# An antibody Fv against an archaeal thioredoxin-like fold protein

Target, a thioredoxin-like fold domain-containing protein from Archaea: MKTSSVRLKLKIFHGENCPNCPPAISLGKELAARGFYIEFICVDEVDGMAEAAFHMIQSTPSIIVVNHNDEEILSWRGKVPSMDEILPLLEALKNGRD

Starting Fv, numbered sequentially along each chain: VH: EVQLVESGGGLVQPKGSLKLSCAASGFTFSLFNMNWVRQAPGKGLEWVARILSKSRNYVTYYADSVKDRFTISRDDSQSMLYLQMNNLKTEDTAMYYCVRADFLYWGQGTSVTVSS VL: DIQMTQSPASLSASVGETVTITCRASGNINNRLAWFQQKQGKSPQLLVYNAKSLADGVPSRFSGSGSGTQYSLKINSLQPEDFGSYYCQHSYSNVYTFGGGTKLEIK

A model of the two together, with the target as the first chain:
Amino acid sequence: MKTSSVRLKLKIFHGENCPNCPPAISLGKELAARGFYIEFICVDEVDGMAEAAFHMIQSTPSIIVVNHNDEEILSWRGKVPSMDEILPLLEALKNGRD
Amino acid sequence: EVQLVESGGGLVQPKGSLKLSCAASGFTFSLFNMNWVRQAPGKGLEWVARILSKSRNYVTYYADSVKDRFTISRDDSQSMLYLQMNNLKTEDTAMYYCVRADFLYWGQGTSVTVSS
Amino acid sequence: DIQMTQSPASLSASVGETVTITCRASGNINNRLAWFQQKQGKSPQLLVYNAKSLADGVPSRFSGSGSGTQYSLKINSLQPEDFGSYYCQHSYSNVYTFGGGTKLEIK
């Protein structure tokens, strides 16, 4: 029996007038350096606004973890978690693979 | 190894009830949304219901064909998914699959037959 | 609700041929479209997600395409193990809907 796997994706929503966004972007860059798939989404751009609307993002920064169906698994809306909070959760989600 | 094992299927009369179970292992169950999908003999796939994870407040969604008759639930402490099926109809006859939210992992299914 | 119309309902083809299966949504699903393969008597398996992304372990002869309301699954150089049923599914809303399916049979 063949097994398939897909990567988790983190979407980090940010904007231009967002004083709390730099910590979210820094967290995303550190997670990317650890091998996580990170998408940075600027809500001041048309495509970013469309993504924010789809995920009902009402404020920035917001971070969501999605599966390949773009279904939210975890979110931090209007806030930024510490690495100590998010990393164990991401590792637990990865442990669902062969 | 991720595993999903359904049980509780069987033969039941119309208007009867049946509760399906799915035992999950090999992953952190409480972090995943879960689905039931069914397939009538010789027919295509039909999504039945899903229940969101604890972080999503266990919100539920149902196909119109089963709404108000079926209830999806979960017990994260036992890593179990359930489907309570009430007021069963012959058209509910199908193989019922437990499916993780990413649709990568499907159980082998449990067969439900609704017949007089 | 978004309806999924999958065609053809059945298809006969020979090993080595290239086939295309299509799925049309009644409204824009913004690439939230997956393809599944089901062998007789087995559980379905994911082939393609997000319209175009191949699941790990799926042979490269499979490919997905499309956008908006029109999507396709292409199978190049059919192999004996590719015969079976194929389903599309959207995940654009809180209710997931499968297409009606395509039986791919050996000619």
């Amino acid at each position: 029996m063949k097994t398939s796997s897909v990567r988790l994706k983190l979407k980090i929503f940010h904007g231009e007038n967002c004083p709390n966004c730099p910590p979210a972007i820094s967290l995303g860059k550190e997670l990317a350096a650890r091998g996580f798939y990170i998408e940075f989404i600027c809500v001041d751009e048309v495509d970013g606004m469309a993504e924010a609307a789809f995920h009902m993002i009402q404020s920035t920064p917001s971070i969501i973890v999605v599966n390949h169906n773009d279904e939210e698994i975890l979110s931090w809306r209007g806030k930024v978690p510490s690495m100590d909070e998010i990393l164990p959760l991401l590792e637990a989600l990865k442990n669902g693979r062969d | 190894e991720v595993q999903l094992v359904e049980s509780g299927g069987g033969l039941v009369q119309p208007k009867g009830s049946l509760k399906l179970s799915c035992a999950a292992s090999g992953f952190t169950f409480s972090l995943f949304n879960m689905n039931w999908v069914r397939q009538a003999p010789g027919k295509g796939l039909e999504w039945v219901a899903r229940i969101l994870s604890k972080s999503r407040n266990y919100v539920t969604y149902y196909a119109d064909s089963v709404k108000d008759r079926f209830t999806i639930s979960r017990d994260d402490s036992q890593s179990m998914l359930y489907l309570q099926m009430n007021n069963l109809k012959t058209e509910d006859t199908a193989m019922y699959y437990c499916v993780r939210a990413d649709f990568l992992y499907w159980g082998q299914g449990t067969s439900v037959t609704v017949s007089s | 609700d978004i309806q999924m119309t999958q065609s053809p309902a059945s298809l006969s083809a020979s090993v080595g041929e290239t086939v295309t299966i299509t799925c049309r949504a009644s409204g824009n699903i913004n690439n939230r479209l997956a393809w599944f393969q089901q062998k007789q008597g087995k559980s379905p398996q994911l082939l393609v997600y997000n319209a175009k992304s191949l699941a790990d372990g799926v042979p490269s002869r499979f490919s997905g395409s499309g956008s908006g309301t029109q999507y396709s699954l292409k199978i190049n150089s059919l192999q004996p193990e590719d015969f079976g049923s194929y389903y599309c599914q959207h995940s654009y809303s809180n209710v997931y809907t499968f297409g009606g399916g395509t039986k791919l049979e050996i000619k």

Every structure and outcome here came from computational prediction, and nothing was measured in a laboratory.

## The VH loops

The first mutant changed VH tyrosine 105 to isoleucine and was predicted to bind better. In CDR-H3, the tyrosine had only grazed target Gly96, Arg97 and Asp98. The isoleucine made no steady target contact, and VH Leu31 lost its packing on target Ala92, so the contacts did not explain the gain. This mutant became the parent, the design on which further changes were made.

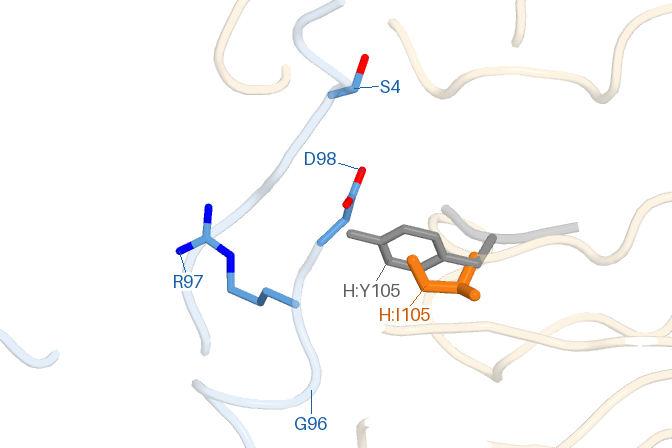
VH tyrosine 105 to isoleucine near target Ser4, Gly96, Arg97 and Asp98, with the old side chain gray, the new one orange and target residues blue. Each close-up shows one of several predicted models, with close polar atoms joined by dashes; a bond that most other predictions lack is treated as absent in the text.

Changing VH phenylalanine 32 to tryptophan and serine 53 to aspartate was predicted to diminish binding sharply. Phe32 in CDR-H1 had rested on target Leu93, while Ser53 in CDR-H2 had brushed Ile73. No reliable complex could be modelled. A larger ring or a new charge may have suited these nonpolar neighbours poorly, and the parent was kept.

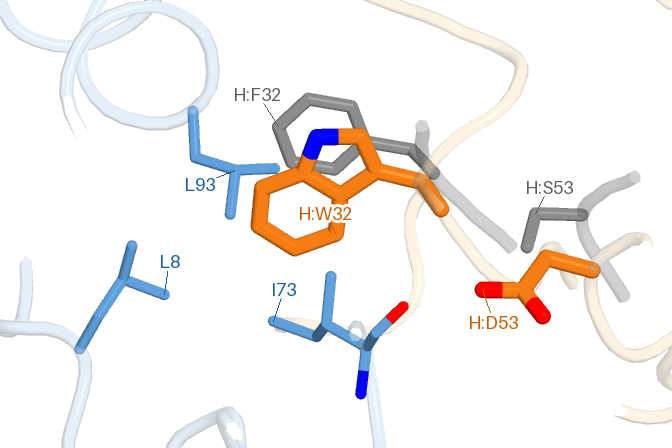
VH phenylalanine 32 to tryptophan and serine 53 to aspartate, with target Leu8, Ile73 and Leu93.

A mutant combining VH phenylalanine 27 to tryptophan with aspartate 102 to tyrosine ranked far worse. Phe27 had packed against target Gly96, and the backbone of Asp102 had hydrogen-bonded to His68. Both replacements added bulk, which might have crowded these close approaches, but the predicted pose was too uncertain to tell.

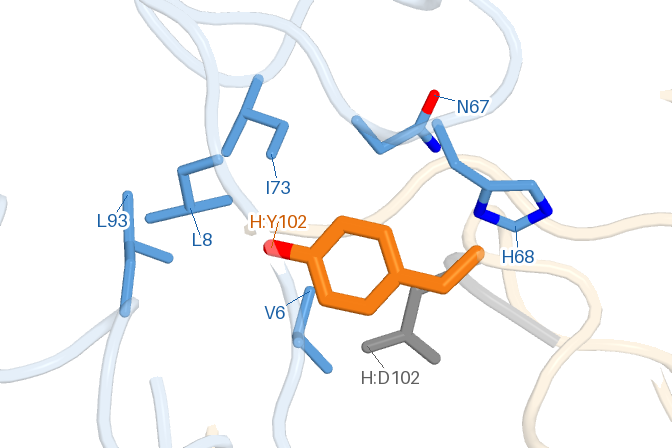
VH aspartate 102 to tyrosine, with target Val6, Asn67, His68 and Ile73.

The next mutant changed VH phenylalanine 27 to methionine, asparagine 33 to threonine, serine 55 to threonine and arginine 56 to phenylalanine, and was expected to reduce affinity. Met27 still packed on target Gly96, and Thr33 kept the hydrogen bond to Glu71. In CDR-H2, Thr55 lost the serine's bond to the Ile73 backbone. Phe56 lay against Glu72 and Ile73 but could not reproduce the arginine's salt bridge and hydrogen bond with Glu72, a plausible source of the decline.

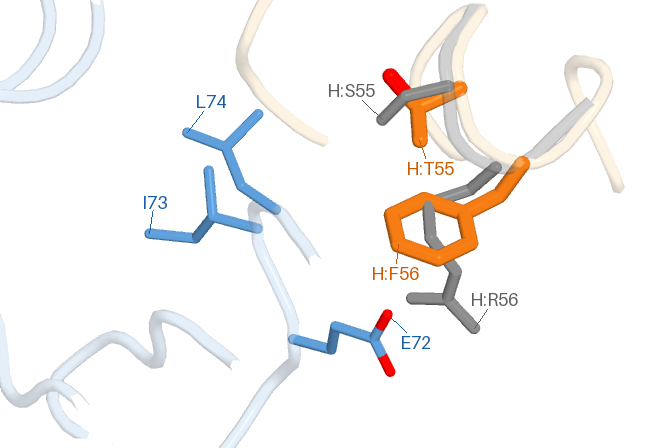
VH arginine 56 to phenylalanine and serine 55 to threonine, with target Glu72, Ile73 and Leu74.

## The VL face at target His68 and Asn69

VL serine 91 to isoleucine was strongly disfavored by the calculation. This CDR-L3 serine had packed on target Asn69 and hydrogen-bonded to its backbone, and the mutant had no dependable pose. The loss of the hydroxyl or the added branching was apparently hard to accommodate in this parent.

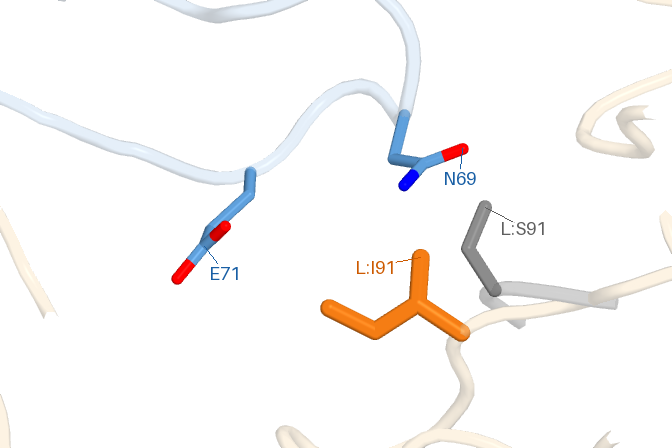
VL serine 91 to isoleucine, with target Asn69 and Glu71.

With VL tyrosine 49 changed to leucine, the Fv was predicted to bind far worse. This framework tyrosine had packed against target Val6 and His68, and without it the prediction settled on no clear arrangement. A broad aromatic ring probably supported the histidine in a way that a shorter, branched side chain could not.

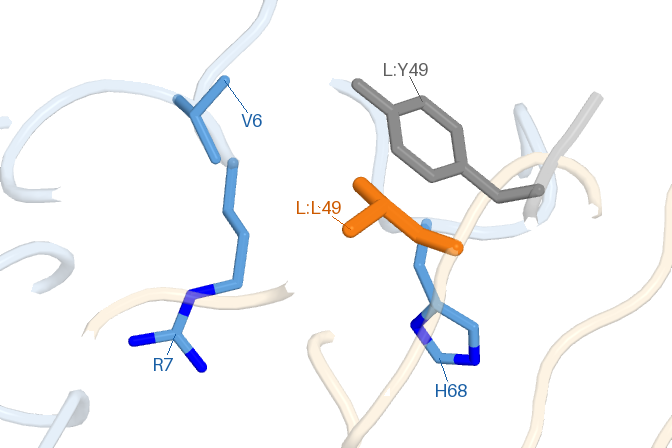
VL tyrosine 49 to leucine, with target Val6, Arg7 and His68.

## Around target Glu71 and Ile73

VH phenylalanine 32 to leucine, together with alanine 101 to methionine, was predicted to boost binding. Leu32 only skimmed target Ile73 and Leu93, giving up the ring's packing on Leu93. In CDR-H3, the backbone hydrogen bond of residue 101 moved from target Asn69 to Asn67, and the methionine reached Glu71 and Ile73. VL Tyr96 also gained packing on Glu71. The long, flexible methionine may have filled space that alanine left empty, although neither change was tested alone. Both entered the parent.

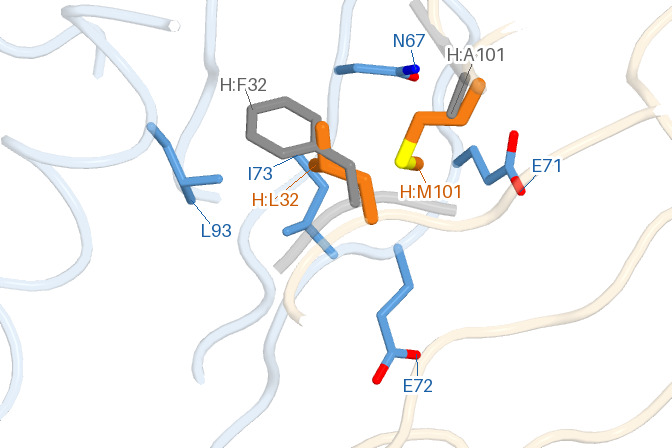
VH alanine 101 to methionine and phenylalanine 32 to leucine, with target Asn67, Glu71, Ile73 and Leu93.

A mutant with VH arginine 56 to phenylalanine, asparagine 57 to serine, methionine 101 to glutamate and leucine 104 to alanine ranked far worse. Phe56 again forfeited the salt bridge to target Glu72, and residue 57 made no steady contact in either form. Glu101 gained a hydrogen bond to Asn67 and a salt bridge to Arg97, but left Ile73 and brought negative charge close to Glu71. Ala104 lost the leucine's packing on Ser5 and His68. The new polar contacts apparently did not offset these costs.

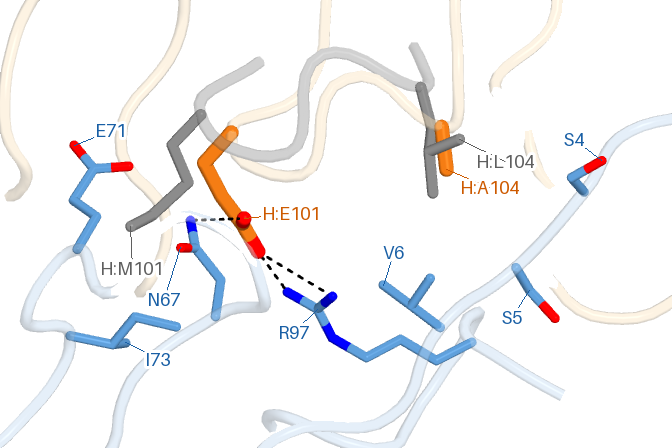
VH methionine 101 to glutamate and leucine 104 to alanine, with target Ser5, Asn67, Glu71, Ile73 and Arg97.

Changing VH leucine 32 to isoleucine and serine 53 to glycine, along with VL aspartate 56 to proline and serine 91 to glycine, was expected to reduce affinity greatly. VL Ser91 had bonded to target Asn69, whereas the others had made only glancing contacts. Glycine loosens a backbone and proline restricts it, so the loops may have changed shape, but no trustworthy pose emerged to show this.

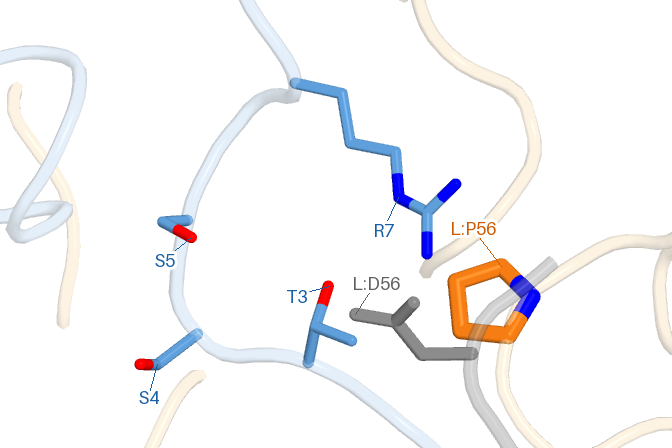
VL aspartate 56 to proline, with target Thr3, Ser4, Ser5 and Arg7.

The calculation heavily disfavored VH phenylalanine 27 to histidine combined with VL arginine 32 to histidine, asparagine 50 to phenylalanine and aspartate 56 to glutamine. The complex was left unresolved. VL Arg32 in CDR-L1 had formed salt bridges with target Glu51 and Asp70 and packed on Phe54. Histidine, shorter and mostly neutral, was a poor chemical substitute, though the other changes could also have contributed.

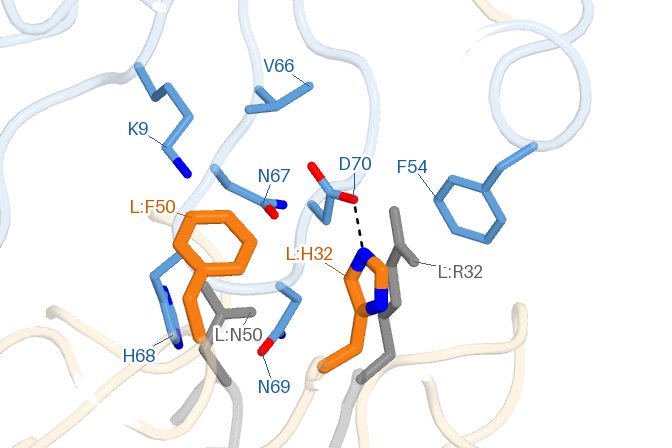
VL arginine 32 to histidine and asparagine 50 to phenylalanine, with target Phe54, His68, Asn69 and Asp70.

VH methionine 101 to proline, paired with VL serine 91 to leucine, was predicted to bind much worse. Met101 had hydrogen-bonded through its backbone to target Asn67 and packed on Glu71 and Ile73. Proline lacks both an amide hydrogen and methionine's reach, while leucine removed the hydroxyl beside Asn69. With no credible pose, the two effects could not be separated.

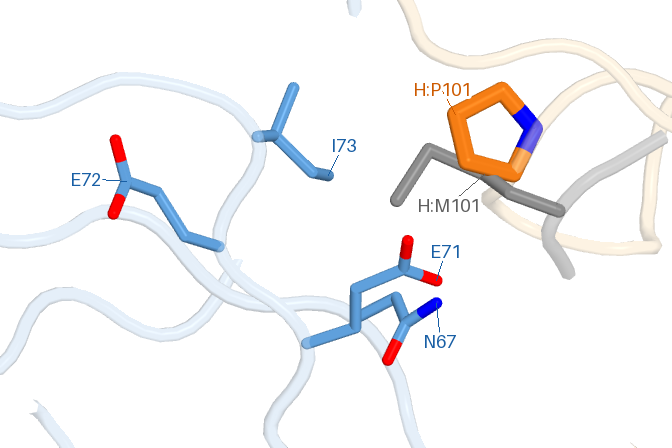
VH methionine 101 to proline, with target Asn67, Glu71, Glu72 and Ile73.

## The flanks and the charged centre

A mutant carrying VH serine 55 to proline and leucine 104 to glutamate ranked better. Pro55 exchanged a hydrogen bond to the target Ile73 backbone for nonpolar packing on Leu74. Glu104 left Ser5 but stayed against His68 and formed a salt bridge with Arg7. In VH, Leu31 and Leu32 also gained packing on target Leu89 and Leu93, respectively. Each new side chain matched its partner's chemistry, which may explain the result, and both were carried forward.

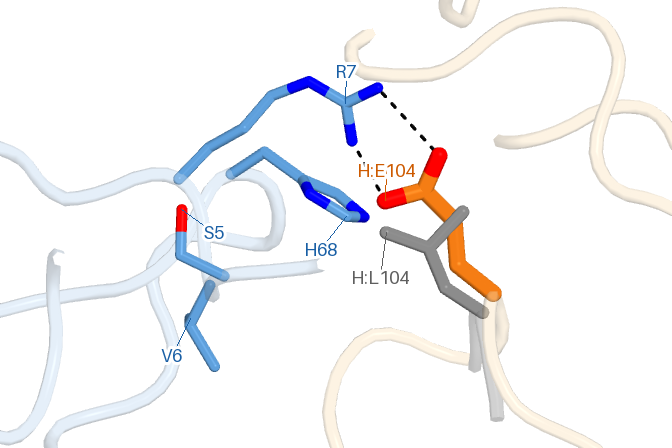
VH leucine 104 to glutamate, with target Ser5, Val6, Arg7 and His68.

Changing VH threonine 28 to histidine, phenylalanine 29 to asparagine, asparagine 33 to lysine and arginine 56 to glutamate was predicted to diminish binding severely. His28 extended the threonine's bond to target Arg97 into a network spanning Gly96 to Asp98, while residue 29 remained marginal. However, Lys33 left Glu71 for the Glu72 backbone, and Glu56 replaced the salt bridge to Glu72 with a pairing of like charges. That repulsion may have outweighed the gains at the edge.

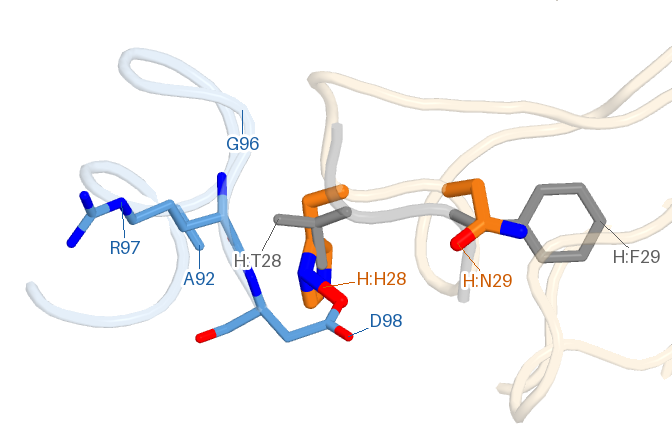
VH threonine 28 to histidine and phenylalanine 29 to asparagine, with target Ala92, Gly96, Arg97 and Asp98.

VH threonine 28 to alanine and arginine 50 to glutamate, joined by VL asparagine 50 to glutamine and serine 91 to isoleucine, were together expected to enhance affinity. Ala28 traded the bond to target Arg97 for packing on Ala92. The longer VL Gln50 reached the His68 backbone with a hydrogen bond, Ile91 packed on Asn69 and Glu71, and VH Asp102 gained contacts with His68 and Asn69. Yet VH Glu50 turned a salt bridge with Glu71 into a like-charge approach, and VH Asn33 lost Glu71 too, so the contacts explained the gain only partly. Ile91 had been disfavored alone in an earlier parent, suggesting that its effect depended on its neighbours. This mutant became the parent.

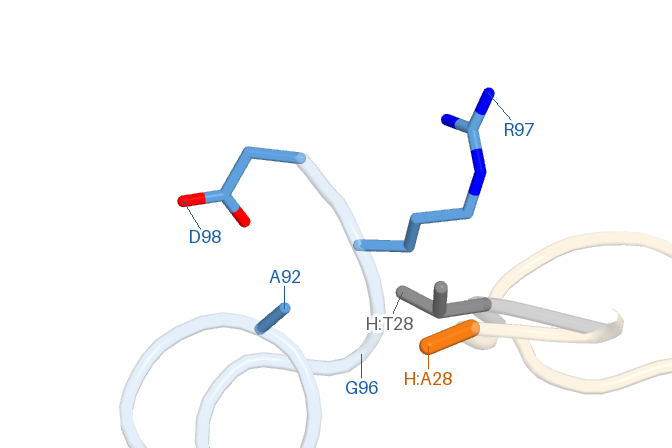
VH threonine 28 to alanine, with target Ala92, Gly96, Arg97 and Asp98.

With VH glycine 26 changed to glutamine and leucine 31 to glutamate, the design ranked far worse. Residue 26 remained in slight contact with target Ser4 and Gly96. Leu31 had packed on the helical Leu89 and Leu93, which the glutamate merely brushed. Placing a carboxylate against this hydrophobic patch was the likelier cause.

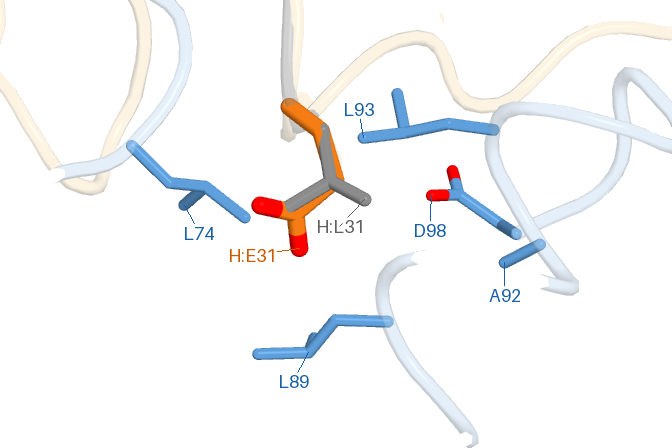
VH leucine 31 to glutamate, with target Leu74, Leu89, Ala92 and Leu93.

## CDR-H3 and the target's N-terminal loop

A mutant with VH leucine 32 to valine, glutamate 104 to methionine and isoleucine 105 to phenylalanine, plus VL isoleucine 91 to leucine, was predicted to bind worse. In this parent Leu32 packed on target Val6, Ile73 and Leu93, contacts that the shorter valine largely surrendered. Met104 gained contacts with Lys2 but lost the salt bridge to Arg7. Phe105 still packed on Lys2, and Leu91 on Asn69 and Glu71, pointing to VH positions 32 and 104 as the probable losses.

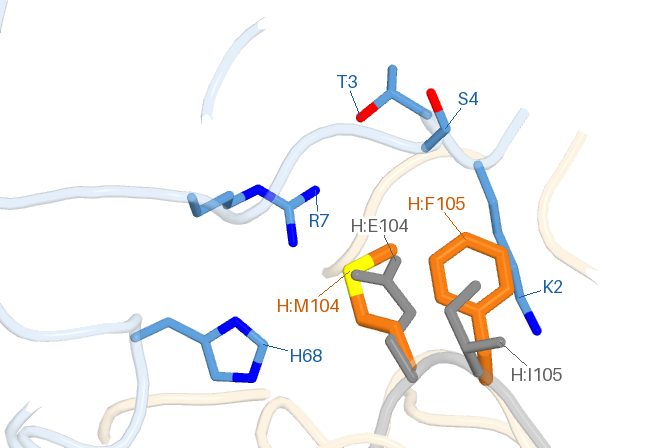
VH glutamate 104 to methionine and isoleucine 105 to phenylalanine, with target Lys2, Arg7 and His68.

VH arginine 100 to histidine was disfavored by the calculation. The arginine had lightly touched target Ser4, Ser5 and Val6, and the histidine made no lasting contact. Elsewhere, VH Leu32 lost Ile73, VH Asp102 lost its bond to Asn69, and VL Tyr92 lost Phe54. Arg100 may therefore have helped indirectly, by positioning the surrounding loops.

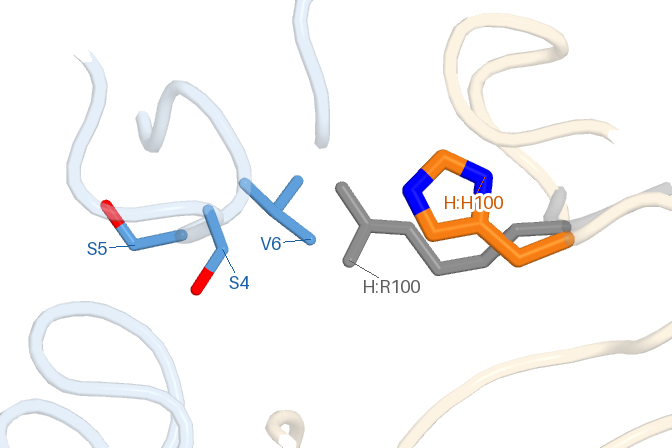
VH arginine 100 to histidine, with target Ser4, Ser5 and Val6.

## The assembled interface

The best design carried VH Ala28, Leu32, Glu50, Pro55, Met101, Glu104 and Ile105, with VL Gln50 and Ile91. It ranked far better than the starting Fv, and its interface was predicted with confidence.

Its sequence was: VH: EVQLVESGGGLVQPKGSLKLSCAASGFAFSLLNMNWVRQAPGKGLEWVAEILSKPRNYVTYYADSVKDRFTISRDDSQSMLYLQMNNLKTEDTAMYYCVRMDFEIWGQGTSVTVSS VL: DIQMTQSPASLSASVGETVTITCRASGNINNRLAWFQQKQGKSPQLLVYQAKSLADGVPSRFSGSGSGTQYSLKINSLQPEDFGSYYCQHIYSNVYTFGGGTKLEIK

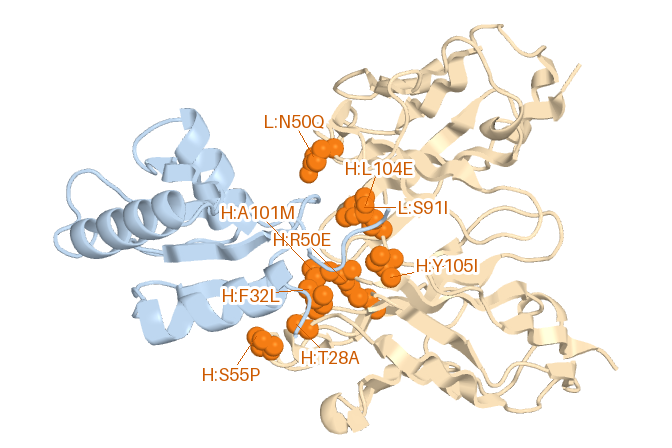
The whole final complex, with the target pale blue, the Fv pale orange and side chains that differ from the start as orange spheres.

The predictions favored an interface centred on the target stretch from His68 to Leu74. His68 was held by the aromatic VL Tyr49 and by hydrogen bonds from VL Gln50 and the VH Asp102 backbone. Nonpolar side chains covered the rest: VL Ile91 at Asn69 and Glu71, VH Met101 at Glu71 and Ile73, and VH Pro55 at Leu74. Leucines at VH 31 and 32 suited the hydrophobic patch around target Leu89 and Leu93.

Around this core, the favored designs paired opposite charges: VH Arg56 with target Glu72, VL Arg32 with Asp70, and VH Glu104 and VL Asp56 with Arg7. Target Glu71 was the exception, accepting a hydrogen bond from VL Tyr96 while tolerating VH Glu50 nearby.

Single changes argued against leucine at VL 49 and histidine at VH 100, and showed that isoleucine at VL 91 could not be assumed to transfer between parents. Less directly, combined changes argued against removing the salt bridges to Glu72, Asp70 and Arg7, placing acids at VH 31 or 101, or putting bulky rings at VH 32 or 102. Extra hydrogen bonds to the target's C-terminal tail did not rescue a design that had lost central contacts.